# Shaping an antibody interface with a Thorarchaeota Roadblock/LAMTOR2 protein

The target is a Roadblock/LAMTOR2 domain-containing protein from a Thorarchaeota archaeon: MSTVIGDEWKSLFENNPGFQAFAVCKDGVIIWQTTNWDLVNEAKELAQAPDAAAQSVQVNKVKYSRVASSQESYIGTSGGDEGHFLMTLVQGKTWLMALVAPESLPELAIIDLSRSAIRLIDKV

The starting binder is an antibody Fv: VH: EVQLVQSGAEVKKPGSSVKVSCKASGYTFTSYDINWVRQAPGQGLEWMGEIEPIYDLSFYAQKFQGRVTITADKSTSTAYMELSSLRSEDTAVYYCARAKGRSPFIYALAYWGQGTTVTVSS VL: DIQMTQSPSSLSASVGDRVTITCRISENAYKRLAWYQQKPGKAPKLLIYAASSLEDGVPSRFSGSGSGTDFTLTISSLQPEDFATYYCQHGRPYRYTFGQGTKLEIK

Structure prediction before any mutation:
Amino acid sequence: MSTVIGDEWKSLFENNPGFQAFAVCKDGVIIWQTTNWDLVNEAKELAQAPDAAAQSVQVNKVKYSRVASSQESYIGTSGGDEGHFLMTLVQGKTWLMALVAPESLPELAIIDLSRSAIRLIDKV
Amino acid sequence: EVQLVQSGAEVKKPGSSVKVSCKASGYTFTSYDINWVRQAPGQGLEWMGEIEPIYDLSFYAQKFQGRVTITADKSTSTAYMELSSLRSEDTAVYYCARAKGRSPFIYALAYWGQGTTVTVSS
Amino acid sequence: DIQMTQSPSSLSASVGDRVTITCRISENAYKRLAWYQQKPGKAPKLLIYAASSLEDGVPSRFSGSGSGTDFTLTISSLQPEDFATYYCQHGRPYRYTFGQGTKLEIK
Repeated sequence: MSTVIGDEWKSLFENNPGFQAFAVCKDGVIIWQTTNWDLVNEAKELAQAPDAAAQSVQVNKVKYSRVASSQESYIGTSGGDEGHFLMTLVQGKTWLMALVAPESLPELAIIDLSRSAIRLIDKV
Repeated sequence: EVQLVQSGAEVKKPGSSVKVSCKASGYTFTSYDINWVRQAPGQGLEWMGEIEPIYDLSFYAQKFQGRVTITADKSTSTAYMELSSLRSEDTAVYYCARAKGRSPFIYALAYWGQGTTVTVSS
Repeated sequence: DIQMTQSPSSLSASVGDRVTITCRISENAYKRLAWYQQKPGKAPKLLIYAASSLEDGVPSRFSGSGSGTDFTLTISSLQPEDFATYYCQHGRPYRYTFGQGTKLEIK
């Protein structure tokens, strides 16, 4: 499981170096996160943001305001140097969470993240 | 206190390999990346690669891809950098370094090993 | 490829002088820029991170400024122990890039 997620993160980053950080949240618990991004205490609330259509989320003390959301996705932006926060559903209650650089287009980056989510179906 | 202690100086022949160790203490080893930076005599600093020890996940500068291998032993809190097919231009001081903190927006190396001199000569 | 250029490459100055070193980077770094001091035979020492934040234990005569592509390290009143080589450094995930260095010598 950890090797599968690590391989997927490396592939995602190699394909799109605009990604800054990555995590996998399963049933409100972080099961994998990059060392530069500690989401353990925020994971449960973040996992609820897409269903709640949360107007904003706090991630590592940075506010990300909602740009778009669905039952299976969430896009928030900091409006500044802290870039964009992305979520996409793998399956069930398993979410990919990522941070992308401010110069990235979050609407395009979430496509790459969603492809990673598809590849992780039945593997996490 | 955070400390990074490196292995001693090496003299190597062209075509051989060198493996430098970096023993970490004073913090949770798996919580931070270890970076490797070298400096040729009279030259600037050159980043070689890094490892995330928790997942054994390594990344390399393009220049060194295929010649460098960075590993970690979590049980001894030690990182290793191995450079193969050595040439005279690989003569340098090799440093290990740890990031200041755990933030995706702060890319600074606050803790450095003492350096390991590697000399490649016939 | 990220290009980082420090200016000047070297300079001479006297104790008490105000010294300014600049770093230009070929892409928008926002505030992801650090400054280091290195003395001969020693490892680099972090001075400034996040463009302007002073590392613990670094004297307040050191300051950093800038964002985007142009950054500045300033030493407000040069001391004898400040004669060293200074490096800027940009970082992003799994990629650190250093400037070529600025050697600061006693006049």

HC and LC mark the antibody's heavy and light chains, and unprefixed residues belong to the target. Numbering is sequential along each chain and follows no antibody scheme. All structures and binding effects here are computed predictions, with no experimental measurements behind them.

The site includes a helix carrying W9, K10 and F13, a strand and loop running from W32 to D38, strand residues Q20 and L99, and loops bearing the acidic D81, E82 and E103. CDR-H2 meets K10 and W32, while CDR-H3 reaches from D38 across W37 and L99 to E82. CDR-L1 faces the acidic loops, and CDR-L3 lies against the helix.

Each candidate is built from the best design so far and compared with it.

## CDR-L1 and the acidic loops

The first candidate carries LC Y30R, and the modelled interaction gets stronger. Tyrosine rests against D81, P102 and E103. Arginine still touches D81 and P102 and adds salt bridges to D81 and E103. Matching the patch's negative charge appears to outweigh the loss, elsewhere, of the hydrogen bond between HC Y107 and Q20. This replacement is carried forward.

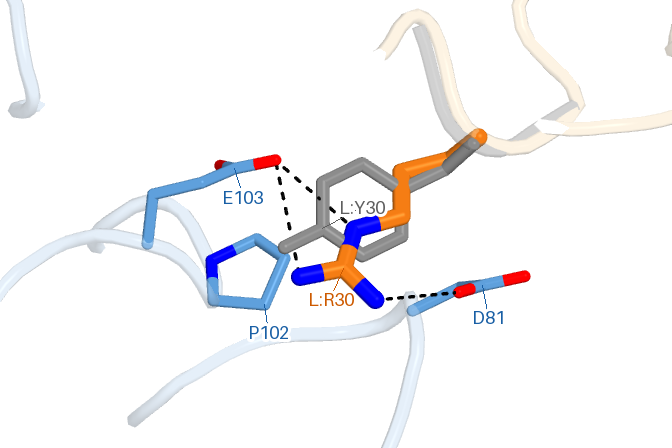
LC Y30R beside D81, P102 and E103, with the old side chain gray, the new one orange and target residues blue. In every panel, a dashed line is a polar contact in that particular model; the discussion ignores those that don't recur across predictions.

## The heavy-chain loops along W32 to D38

Pairing HC Y55I with HC F105K makes the modelled interaction much weaker. Isoleucine stays against W32 but cannot reproduce tyrosine's hydrogen bond to the Q33 backbone. Lysine gains a salt bridge to E82 while giving up phenylalanine's contact with L99. HC L57 also leaves W32, and HC P104 leaves W37. The new charge pair seems a poor trade, although neither replacement can be blamed alone.

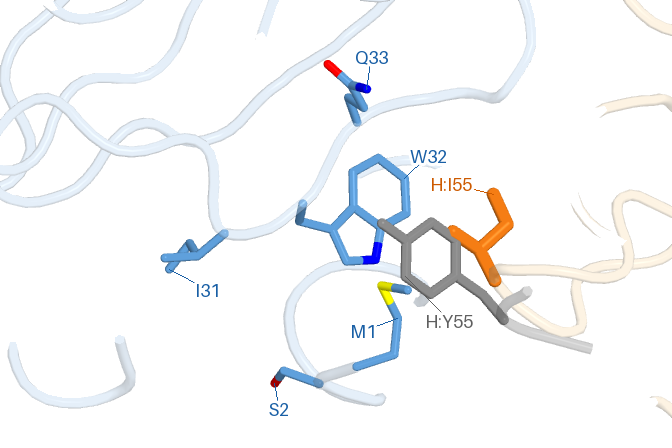
HC Y55I near I31, W32 and Q33.

With HC R102W, the modelled interaction gets much weaker. Arginine forms a salt bridge with D38 and a hydrogen bond to the T35 backbone, whereas tryptophan merely leans on D38. Those polar links probably matter greatly, since extra contacts from HC F105 and HC Y107 do not make up for them.

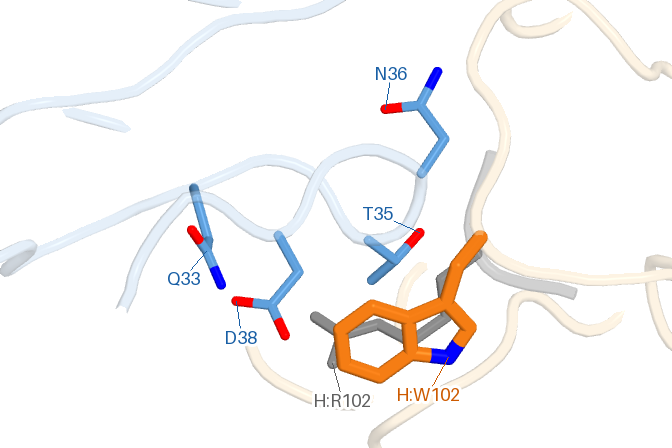
HC R102W with T35, N36 and D38.

HC P104S gives a far weaker modelled interaction. The proline ring fits against N36, W37 and L99. Serine keeps N36 and adds a backbone-to-backbone hydrogen bond with it, but loses both hydrophobic partners. Nonpolar contact appears to be worth more here than the added bond.

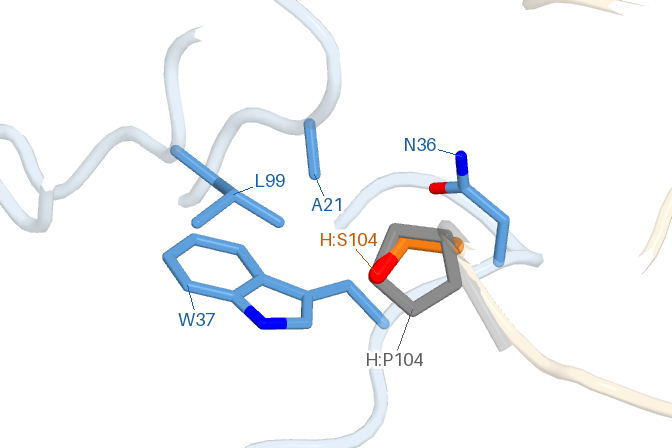
HC P104S among N36, W37 and L99.

The next candidate combines HC Y55L and HC S103F, and its modelled interaction is much weaker. Leucine touches W32 and T34 but lacks the bond to Q33. HC residue 103 goes from grazing N36 to bonding with it through the backbone, with no steady contact for the new ring. The missing Q33 bond is again a plausible cause, though the pairing prevents a firm assignment.

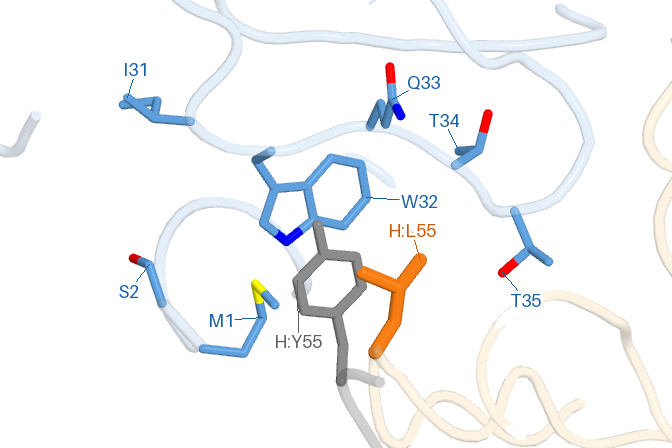
HC Y55L beside W32, Q33 and T34.

When HC P104Y is tried, the modelled interaction gets weaker. Tyrosine retains L99 and reaches E82, but gives up N36 and W37, and neighbouring HC F105 loses L99. Keeping some hydrophobic contact may explain why it costs less than serine. Neither reproduces proline's fit against W37.

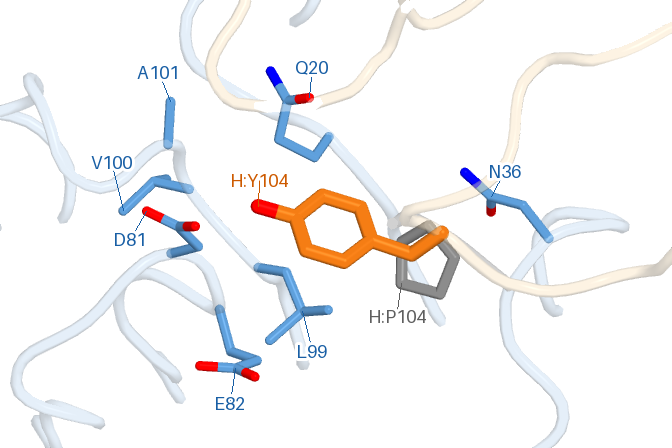
HC P104Y with N36, E82 and L99.

## The margins near N36 and E103

HC Y107I together with LC N28T leaves the modelled interaction essentially unchanged. HC Y107 only brushes Q20 and N36, and isoleucine makes no lasting contact. At LC position 28, both side chains just graze E103. The two positions seem peripheral in this design, and the replacements are not kept.

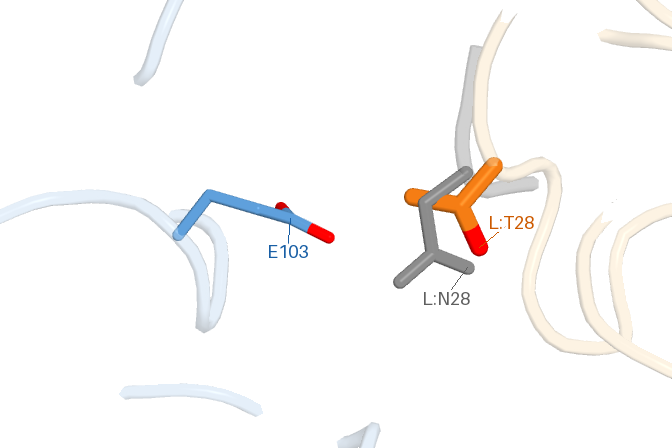
LC N28T next to E103.

A weaker modelled interaction follows from HC S103L plus HC Y107Q. Leucine turns serine's faint touch on N36 into a backbone hydrogen bond, while glutamine skims N36 and no longer reaches Q20. With little visibly lost, the contacts do not explain this result.

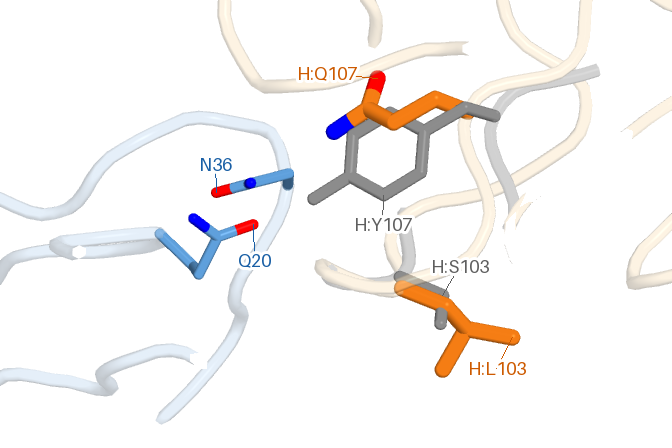
HC S103L and HC Y107Q near Q20 and N36.

## CDR-L3 and the helix

Combining HC S103D with LC Y94L weakens the modelled interaction sharply. LC Y94 lies against W9 and F13 and hydrogen-bonds to W9, but leucine retains only F13. The aspartate, like the serine before it, hardly meets N36. Losing W9 is the visible cost, though adding negative charge to a loop that faces acidic residues could contribute.

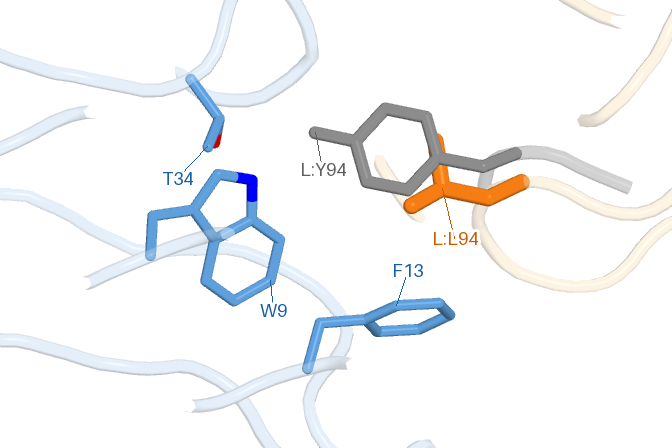
LC Y94L with W9, F13 and T34.

With LC P93F, the modelled interaction gets weaker. Proline sits against F13 and Q20. Phenylalanine spreads across W9, Q20, T34 and N36, and its backbone bonds to Q20, yet it leaves F13 and the salt bridge from LC R30 to E103 disappears. The bulkier residue may shift the light chain enough to trade useful contacts for less useful ones.

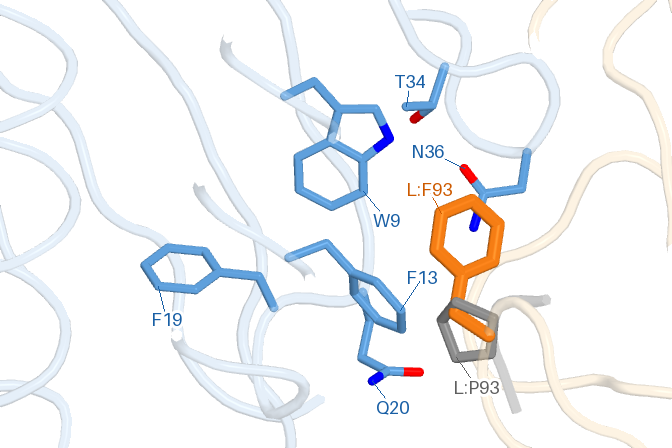
LC P93F among W9, F13, Q20, T34 and N36.

## The surfaces around W32 and L99

The candidate bearing HC L57V and HC F105Y has a much weaker modelled interaction. Valine touches K10 in place of leucine's partner W32. Tyrosine preserves phenylalanine's contacts with E82 and L99, adds V62 and hydrogen-bonds to Y64. Either reduced cover on W32 or the cost of accommodating a hydroxyl could be responsible.

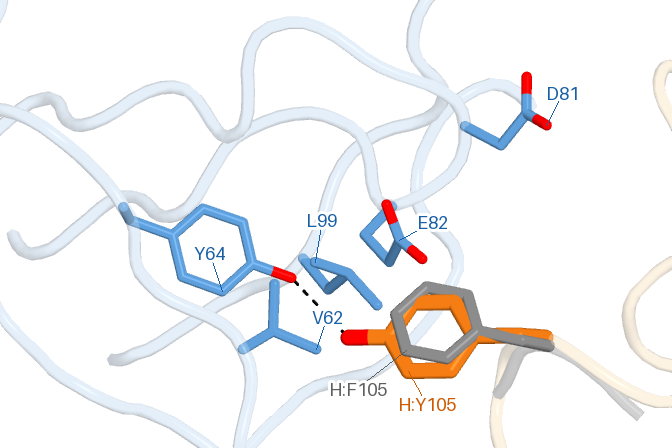
HC F105Y with V62, Y64, E82 and L99.

With HC E52L and HC Y55H, the modelled interaction gets stronger. Leucine rests on T35 as glutamate does, perhaps benefiting from having no charge to bury. Histidine preserves tyrosine's W32 contact and Q33 backbone bond, and adds a hydrogen bond to W32. Elsewhere, HC L57 gains G6 and HC F105 gains Q20 and A101, while HC P104 loses N36. The credit cannot be divided between the two replacements, and both join LC R30 in the best design so far.

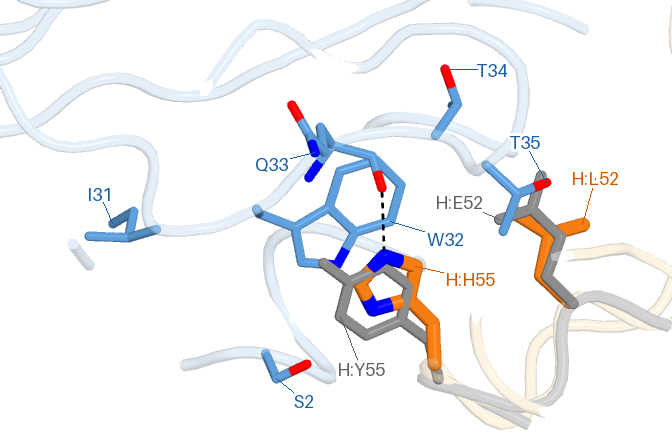
HC Y55H and HC E52L along W32, Q33, T34 and T35.

## Polar contacts across both chains

LC Y94I makes the modelled interaction weaker. Like leucine earlier, isoleucine holds F13 but loses both the packing and the hydrogen bond with W9. The salt bridge from LC R30 to E103 and the contact of HC L52 with T35 also go, although LC R92 and LC P93 gain contacts. Because this replacement comes alone, it supports the idea that tyrosine's ring and hydroxyl suit the helix better than an aliphatic group.

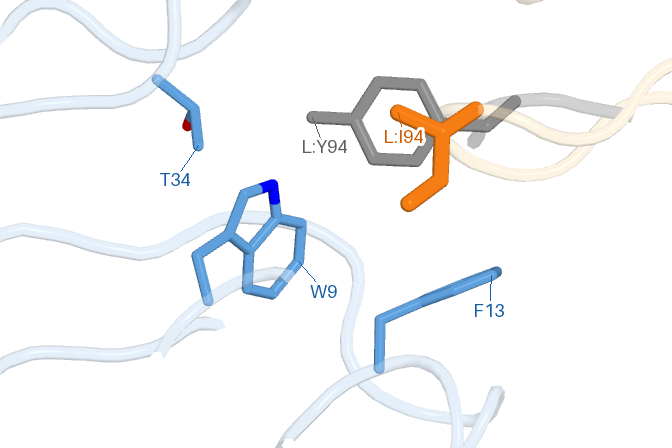
LC Y94I beside W9, F13 and T34.

For HC Y107W paired with LC R30K, the modelled interaction is weaker. HC Y107 bonds to Q20 in the best design so far, whereas tryptophan lies against N36. Lysine keeps P102 but forms neither of arginine's salt bridges, and HC F105 loses Q20, A101 and P102. Arginine's longer reach and forked tip may be needed to span D81 and E103, but the tryptophan may share the blame.

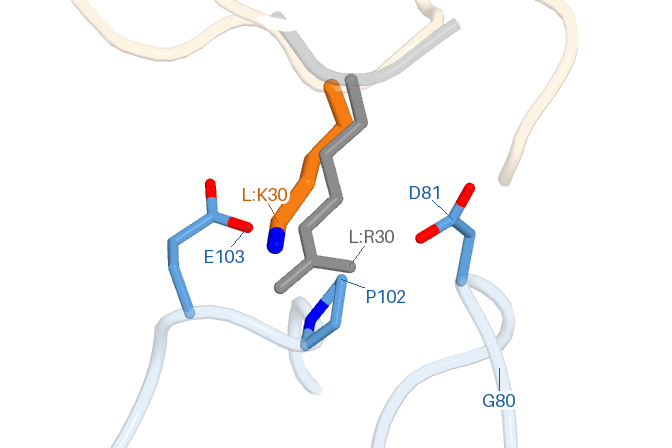
LC R30K facing D81, P102 and E103.

Introducing HC H55V and LC K31Y leaves the modelled interaction far weaker. Valine has no side-chain group to replace histidine's hydrogen bonds to W32 and Q33, while the original LC K31 only brushes D81. This candidate cannot be placed reliably on the target, so its new contacts are unknown and any explanation is tentative.

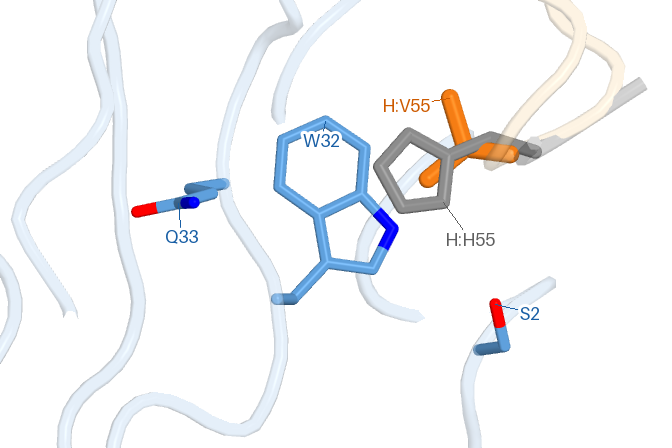
HC H55V near S2, W32 and Q33, with the variant laid onto the earlier design's pose.

## The whole interface

The best design overall carries HC E52L, HC Y55H and LC Y30R: VH: EVQLVQSGAEVKKPGSSVKVSCKASGYTFTSYDINWVRQAPGQGLEWMGEILPIHDLSFYAQKFQGRVTITADKSTSTAYMELSSLRSEDTAVYYCARAKGRSPFIYALAYWGQGTTVTVSS VL: DIQMTQSPSSLSASVGDRVTITCRISENARKRLAWYQQKPGKAPKLLIYAASSLEDGVPSRFSGSGSGTDFTLTISSLQPEDFATYYCQHGRPYRYTFGQGTKLEIK

Its modelled interaction is much stronger than the starting design's, and its interface is predicted with confidence. The unchanged LC R32 now also forms a salt bridge with E103.

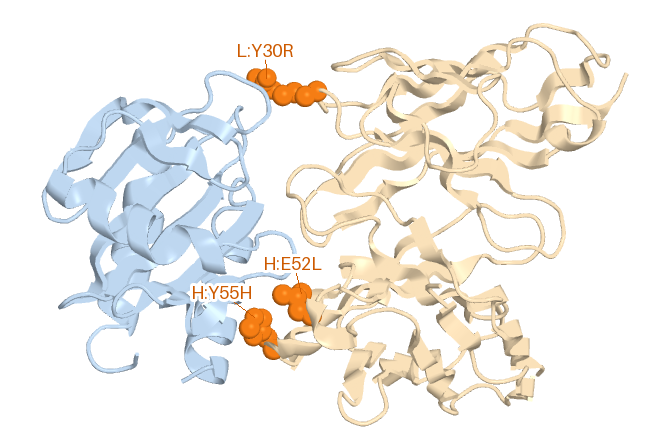
The final complex, with the target pale blue, the antibody pale orange and the side chains that differ from the start as orange spheres.

The predictions favor arginine opposite the target's acids, with LC R30 spanning D81 and E103 and HC R102 linking D38 to the T35 backbone. They favor compact prolines at HC 104, against W37 and L99, and at LC 93, against F13 and Q20. At LC 94 they favor tyrosine, which both covers and hydrogen-bonds to W9.

Paired replacements suggest, less directly, a hydrogen-bonding ring such as histidine at HC 55, leucines at HC 52 and HC 57, and phenylalanine at HC 105 against L99. HC 107 and LC 28 appear to tolerate some change.

The predictions discourage aliphatic side chains at HC 55 or LC 94, bulky rings in place of either proline, and treating lysine as equivalent to arginine at LC 30. No candidate altering HC S103 improves the design. Above all, they discourage adding a contact at the expense of an established salt bridge or hydrophobic fit.